# A minibinder against the DUF3253 domain-containing protein of Vineibacter terrae

One target lysine stood out at this site, offering the binder both a charge to pair with and a long aliphatic stem to lean on. It belongs to a DUF3253 domain-containing protein from Vineibacter terrae, here faced by an 89-residue minibinder. All structures and binding effects below were computed rather than measured, and may be mistaken.

Target sequence: MDLLKAAATILAEVYRLARGSTKRTIGVQSVLDATGIDAVAAEAAIDLLVRQNLVIATNTPAHSVRLTAEGWKVANSRPTEESPKRRIRR

Starting binder: MSIFELLRRFRKNGGEDEALDFAIEFVKNRRDARIFFEILLDLLDSATDEEDKEFYYSFIFYFILAAYLNGFPEEAEEYFEEFLKRKRQ

This is the structural model for those sequences.
Amino acid sequence: MDLLKAAATILAEVYRLARGSTKRTIGVQSVLDATGIDAVAAEAAIDLLVRQNLVIATNTPAHSVRLTAEGWKVANSRPTEESPKRRIRR
Amino acid sequence: MSIFELLRRFRKNGGEDEALDFAIEFVKNRRDARIFFEILLDLLDSATDEEDKEFYYSFIFYFILAAYLNGFPEEAEEYFEEFLKRKRQ
């Protein structure tokens, strides 16, 4: 799998599994199971995300990750289909 | 404020979040994203300090990834290929 695509896919999945929290630690195996990305490609992509300070690994080799503020911001920048301001209600 | 001044302040004063917000605004428009990417590459190419190079390298990657996630995956791949070519040089 292409490295950039793998990194983007993993970052988005960590964001989803963490429910947008920078405090929730996500197991790397859960990311692999959810994305179907092979372990070698995922390890390379996670290493890139760690090196670039988009996630923090809790072990070496990475066993679990959590978003940094930067990782959250990049992942949260993605447009959503249903994102009206507080809905048009009061 | 110029992008260079903003990024310098970011390194000095911890304004990472604001700098990234500016970068994300550029990815919302395909044309603006290309221009911003070129400016970031110029900043990287002009850096003489290895810490500055590492900072710009990370920031450019954030921008590329944001572009991918914001609906410009083909452009982001082109940016990434150009980015990697510079790293290999």

At the start, binder helix 2 lay against that lysine, K73. Helix 4 crossed a largely nonpolar target surface including L4, A8, L48, L54 and V74, and helix 5 covered target L3 and L4. Each step was made on the best design so far, called the parent, and compared with it.

## Helices 2, 4 and 5 and the loop at position 70

In step 1, the binder was altered by I64M, and its predicted grip on the target stayed about as it was. Isoleucine at this helix 4 position rested against target L4, and methionine did the same. Binder L20 and D21 lost their packing against target K73, at no evident cost. Position 64 seemed to accept either nonpolar side chain, and the parent kept I64.

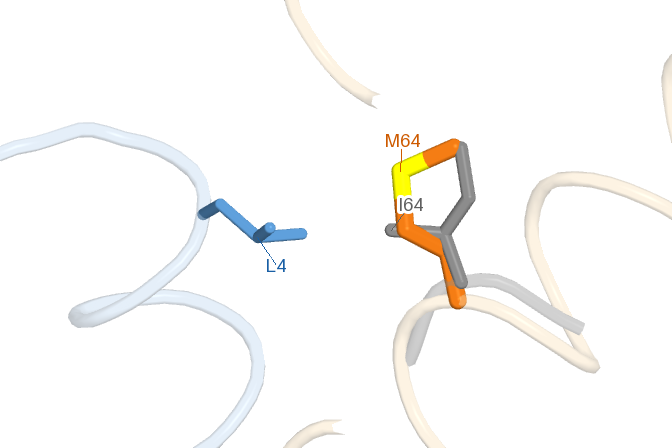
I64M beside target L4, with the old side chain in gray, the new one in orange and target residues in blue. Only one of the repeated predictions is pictured each time, with dashes for its possible hydrogen bonds; the discussion ignores those that don't recur across predictions.

In step 2, the D21E/N70L variant's affinity was estimated to be far lower than the parent's. Binder D21 had lain against target K73 and formed a salt bridge with it, while N70, in the loop after helix 4, had hydrogen-bonded to target S77 and touched P79. The variant could not be placed reliably on the target. Glutamate keeps the charge with a longer reach and leucine gives up side-chain hydrogen bonding, but this step alone could not separate their effects.

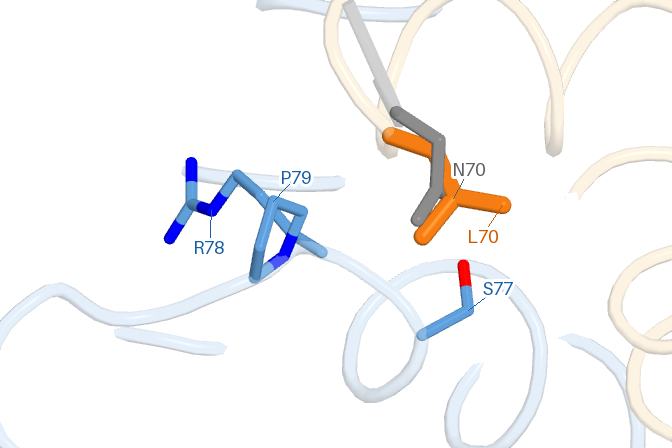
N70L near target S77, R78 and P79, with the variant laid onto the parent's pose.

Step 3 brought I24Q, which sharply worsened predicted binding. On helix 2, I24 had been seated against target K73 and S77. No dependable binding mode emerged for the variant, so the glutamine's contacts were unknown. A polar amide was plausibly a poor substitute for a branched hydrocarbon beside the lysine's stem.

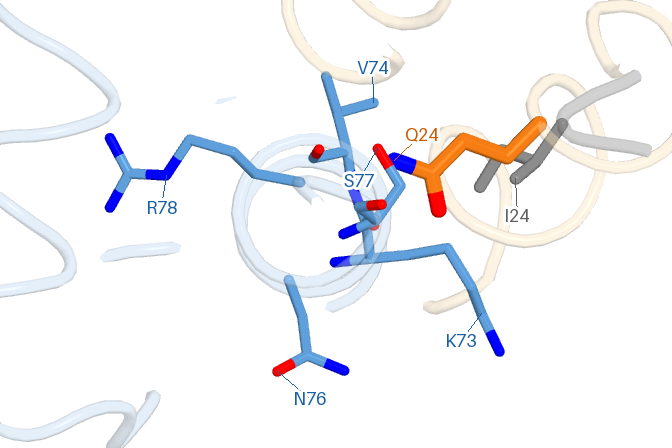
I24Q superimposed on the parent's pose, with target K73, V74, N76, S77 and R78.

With E77D in step 4, the modelled grip was greatly loosened. Binder E77, on helix 5, had touched target L4 while lying near the like-charged target D2. The variant's position on the target was uncertain. Aspartate retains the charge but has one methylene fewer, so it may have kept the repulsion while giving up the contact with L4.

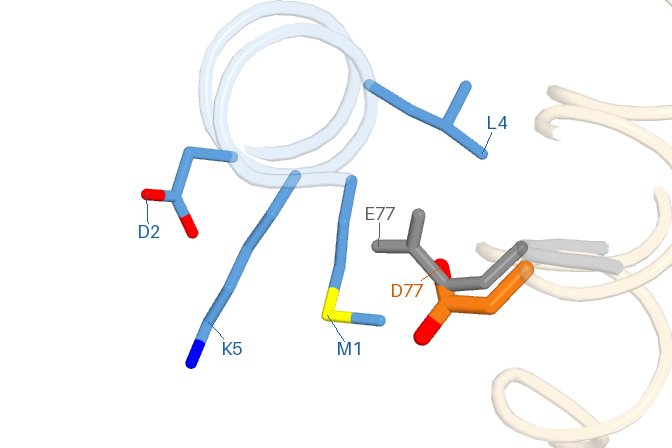
E77D with target M1, D2, L4 and K5.

The affinity of the step 5 variant, I24V/Y62F, was estimated to be far below the parent's. Binder Y62, on helix 4, had hydrogen-bonded to the backbone of target Q52 and nestled among Q52, L54, E70 and V74. Phenylalanine, lacking the hydroxyl, kept only V74. The smaller V24 still reached target S77 but not K73, and binder D21 also stopped packing against that lysine. The hydroxyl may have held the ring in place, although neither change was tested alone.

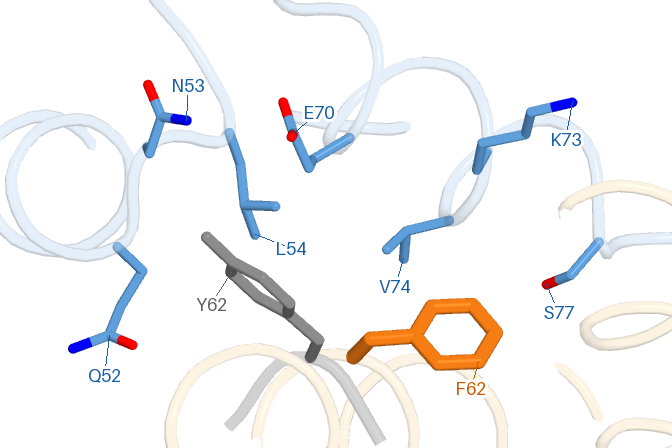
Y62F among target residues including Q52, L54, E70 and V74.

Step 6 took N70L by itself, which made predicted binding much worse. As in step 2, the complex could not be modelled with confidence, so this change was enough to do the damage without D21E. The likely reason was that leucine could not replace the asparagine's hydrogen bond to target S77. The effect of D21E alone remained unknown.

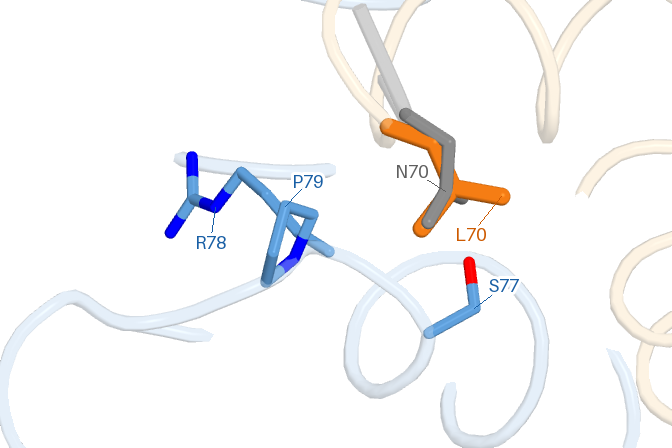
The single change N70L, overlaid on the parent's pose beside target S77, R78 and P79.

Step 7 altered the binder by N70R, and its computed hold was loosened. Arginine lay against target S77 and hydrogen-bonded to its backbone, but the asparagine's original bond to S77 and its contact with P79 were gone. Keeping a polar link may explain why arginine cost less than leucine, though its length seemed less suited to the spot than asparagine's. The starting design remained the parent.

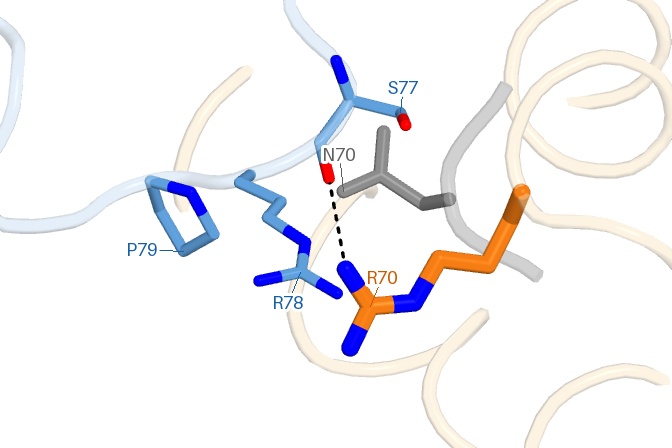
N70R with target S77, R78 and P79.

## The surface around target A8, K73 and V74

In step 8, the D17K/A66I variant's affinity was estimated to be higher than the parent's. On helix 4, A66 had only grazed target V74 and S77, whereas the larger isoleucine made proper contact with V74. On helix 2, D17K removed a salt bridge to target K73 and left a lysine just brushing A69 and K73, and binder D21 lost its packing there too. Filling the space beside V74 was the more natural explanation, but the two changes were not separated. Both were carried forward.

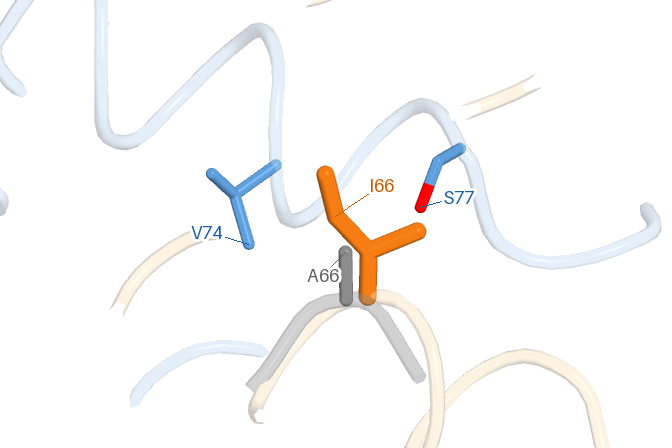
A66I next to target V74 and S77.

Step 9 introduced Y57M/L65Y, which was predicted to weaken binding severely. Both positions lie on helix 4, where Y57 had scarcely reached target Q52 and L65 had sat against A8 and V74. The variant gave no trustworthy pose. A bulky tyrosine with a polar tip may not have fitted the leucine's nonpolar niche, though a cost from Y57M could not be excluded.

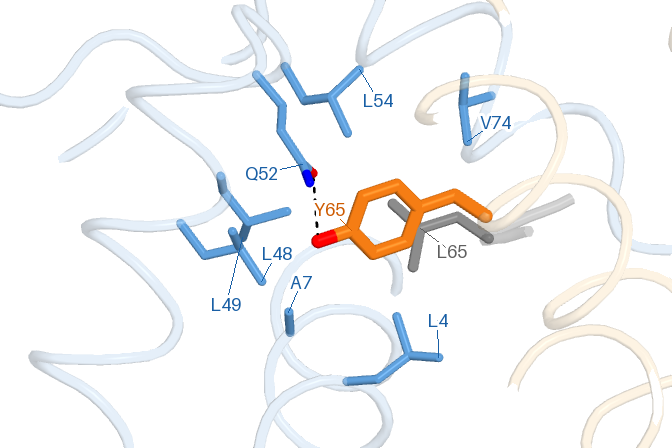
L65Y with surrounding target residues, including L4, A7, L48, L49, L54 and V74.

In step 10, the binder received Y68H/E77P, and its predicted grip became much looser. On helix 4, Y68 had spanned target L4, K5 and A8, while the smaller histidine met only A8. Proline at binder position 77 removed the like charge near target D2 but hardly reached L4, and it may also have disturbed helix 5. New contacts from binder Y57 to target Q52 and from I66 to S77 did not compensate. As in step 4, poorer coverage of L4 was a plausible cause.

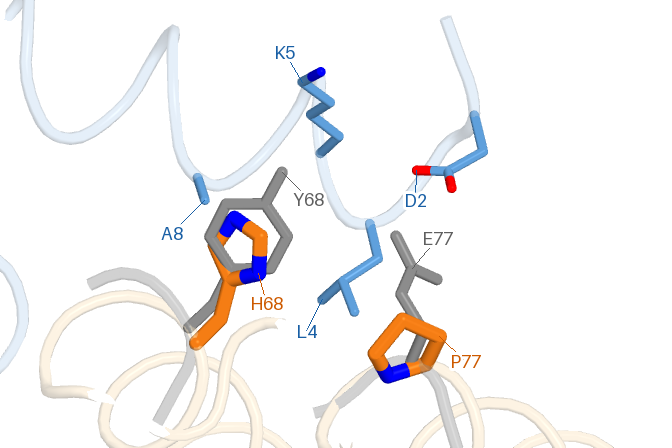
Y68H/E77P facing target D2, L4, K5 and A8.

The L69F variant of step 11 had a higher estimated affinity than the parent. At the end of helix 4, leucine had touched target A8, V74 and R78. Phenylalanine kept all of these and extended to L11 and A12. The larger ring appeared to fill the nonpolar recess between the target's helices more completely, and as the only change it could be credited with the gain. F69 passed into the parent.

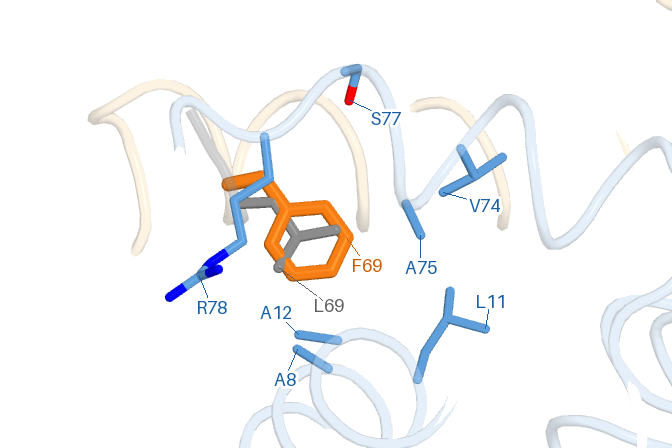
L69F among target residues including A8, L11, A12, V74 and R78.

Step 12 made the changes K17L/F80M, which improved predicted binding. Where binder K17 had only skimmed target K73, leucine lay against A69, E70 and K73. Other helix 2 residues gained contacts as well, L20 with target E70, and D21 and I24 with K73. On helix 5, M80 kept target L3 and L4 but lost the phenylalanine's contact with L48. Trading a positive charge beside K73 for a nonpolar surface probably helped, although K17L was not isolated. The pair was carried forward.

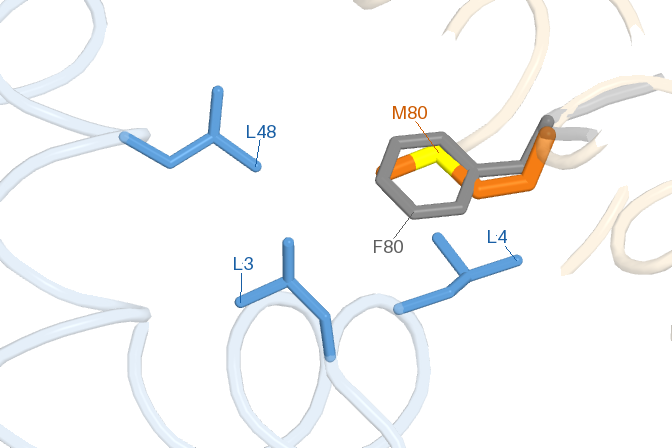
F80M with target L3, L4 and L48.

## The rim at target S77 and R78

In step 13, N70Q loosened the binder's modelled hold. In this parent, N70 hydrogen-bonded to both the backbone and the side chain of target S77, and glutamine kept only the backbone bond. Binder K28 also lost its bond to the S77 backbone, while I24 and I66 came away from target K73 and V74, respectively. One extra methylene seemed enough to misplace the amide, in line with the earlier preference for asparagine over leucine and arginine.

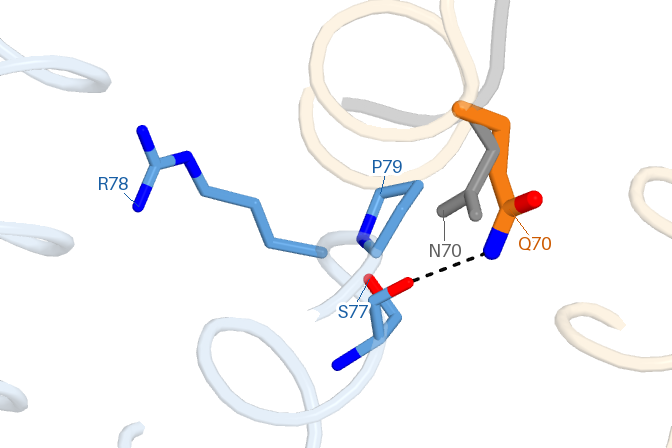
N70Q beside target S77, R78 and P79.

For F69Q/Q89S, in step 14, affinity was estimated to be much lower than the parent's. Q69 formed hydrogen bonds to target S77 and the backbone of V74 and still touched R78, but the ring's packing against A8, A12 and V74 was lost. Binder I66 gained contact with target S77, while L20 lost E70 and V74 and D21 lost its packing against K73. Binder position 89 had no lasting target contact in either form. This suggested that new hydrogen bonds at position 69 could not repay the loss of nonpolar burial.

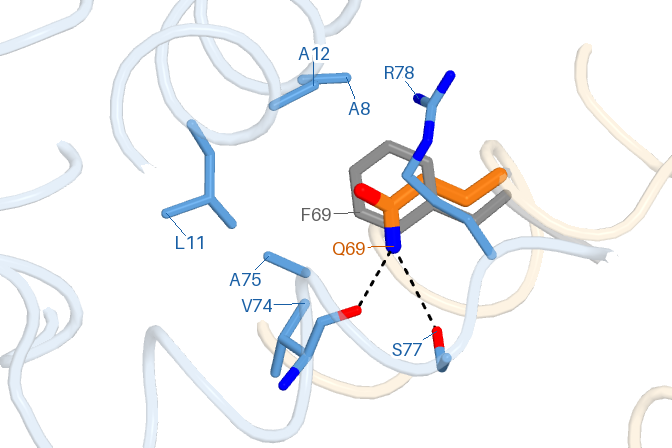
F69Q with target residues including A8, A12, V74, S77 and R78.

Step 15 combined K28N/F69N/M80F, which worsened predicted binding. On helix 2, the shorter N28 gave up the lysine's hydrogen bond to the backbone of target S77, and N69 made only glancing contact with A8, V74, S77 and R78. Binder L20 and I24 lost contacts too, although F80 regained target L48 and I66 reached S77. The result again fitted a need for nonpolar bulk at position 69, but the contacts did not explain why the loss was smaller than in step 14.

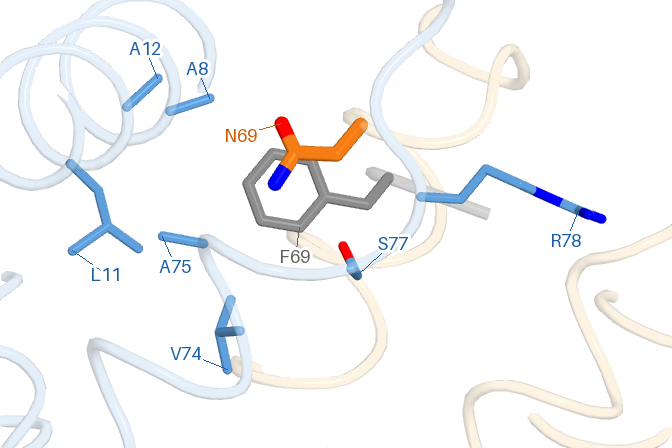
F69N with target residues including A8, L11, A12, V74 and R78.

## The patches at target L48 and E70

Step 16 altered the binder by F61M, and its predicted grip was greatly weakened. On helix 4, F61 had lain across target L48, Q52 and L54, and methionine no longer reached L54. Binder F69 picked up target L11, but I24 lost K73 and K28 lost its bond to the S77 backbone. The broad, rigid ring may have steadied the whole binder in a way that a flexible chain could not.

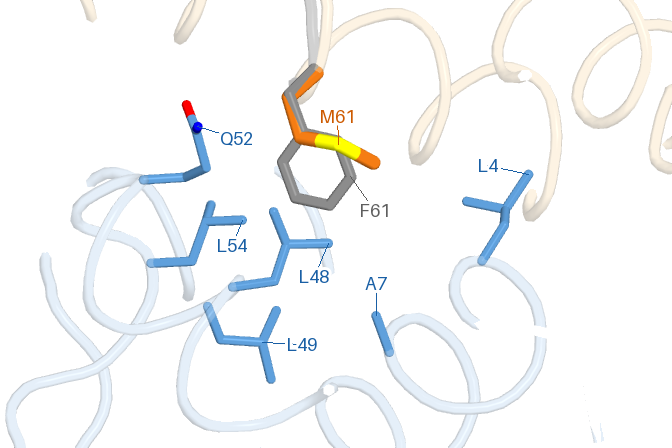
F61M near target residues including L48, L49, Q52 and L54.

In step 17, the L20I/R31K/M80F variant's affinity was estimated to exceed the parent's. F80 restored contact with target L48 while keeping L3 and L4. On helix 2, I20 held target E70 and K73 but gave up V74, and I24 lost K73. Binder loop position 31 made no persistent contact as either arginine or lysine. The phenylalanine's wider reach was a plausible source of the gain, but position 80 was never changed alone, and methionine there had also been part of an improvement. All three changes were kept.

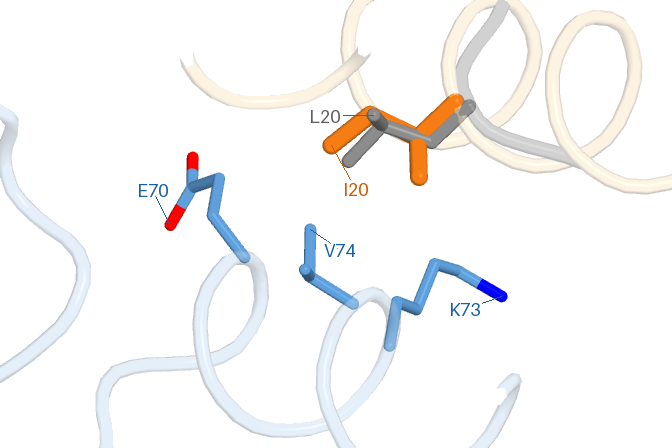
L20I beside target E70, K73 and V74.

## The whole interface

The step 17 design was the best overall and was predicted to bind far better than the start. It carried D17L/L20I/R31K/A66I/L69F, with position 80 back at its original phenylalanine, and its interface was modelled with confidence.

Final binder: MSIFELLRRFRKNGGELEAIDFAIEFVKNRKDARIFFEILLDLLDSATDEEDKEFYYSFIFYFILIAYFNGFPEEAEEYFEEFLKRKRQ

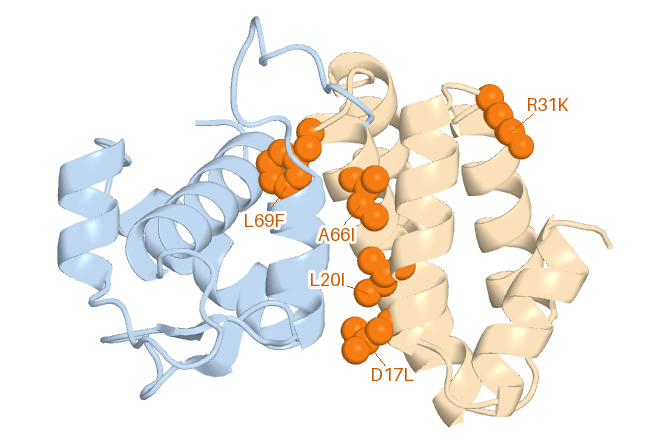
The final complex, with the target in pale blue, the binder in pale orange and side chains that differ from the start as orange spheres.

The predictions favored a nonpolar, aromatic core on binder helix 4. F61 covered target L48 and L54, Y62 bonded to the Q52 backbone, Y68 spanned L4 to A8, and F69 lay between A8, A12 and V74. Aliphatic L65 and I66 filled in around target V74, and position 64 accepted isoleucine or methionine. On helix 5, the best design covered target L4 with E77 and F80.

Around target K73, the favored arrangement was nonpolar side chains at binder positions 17, 20 and 24, with D21 supplying the salt bridge. Target S77 was best served by hydrogen bonds from asparagine at 70 and lysine at 28.

The single changes that the predictions argued against were methionine at 61, glutamine at 24, aspartate at 77, and leucine, arginine or glutamine at 70. Less directly, from combined changes, they disfavored polar amides at 69, tyrosine at 65, loss of the hydroxyl at 62, histidine at 68 and proline at 77.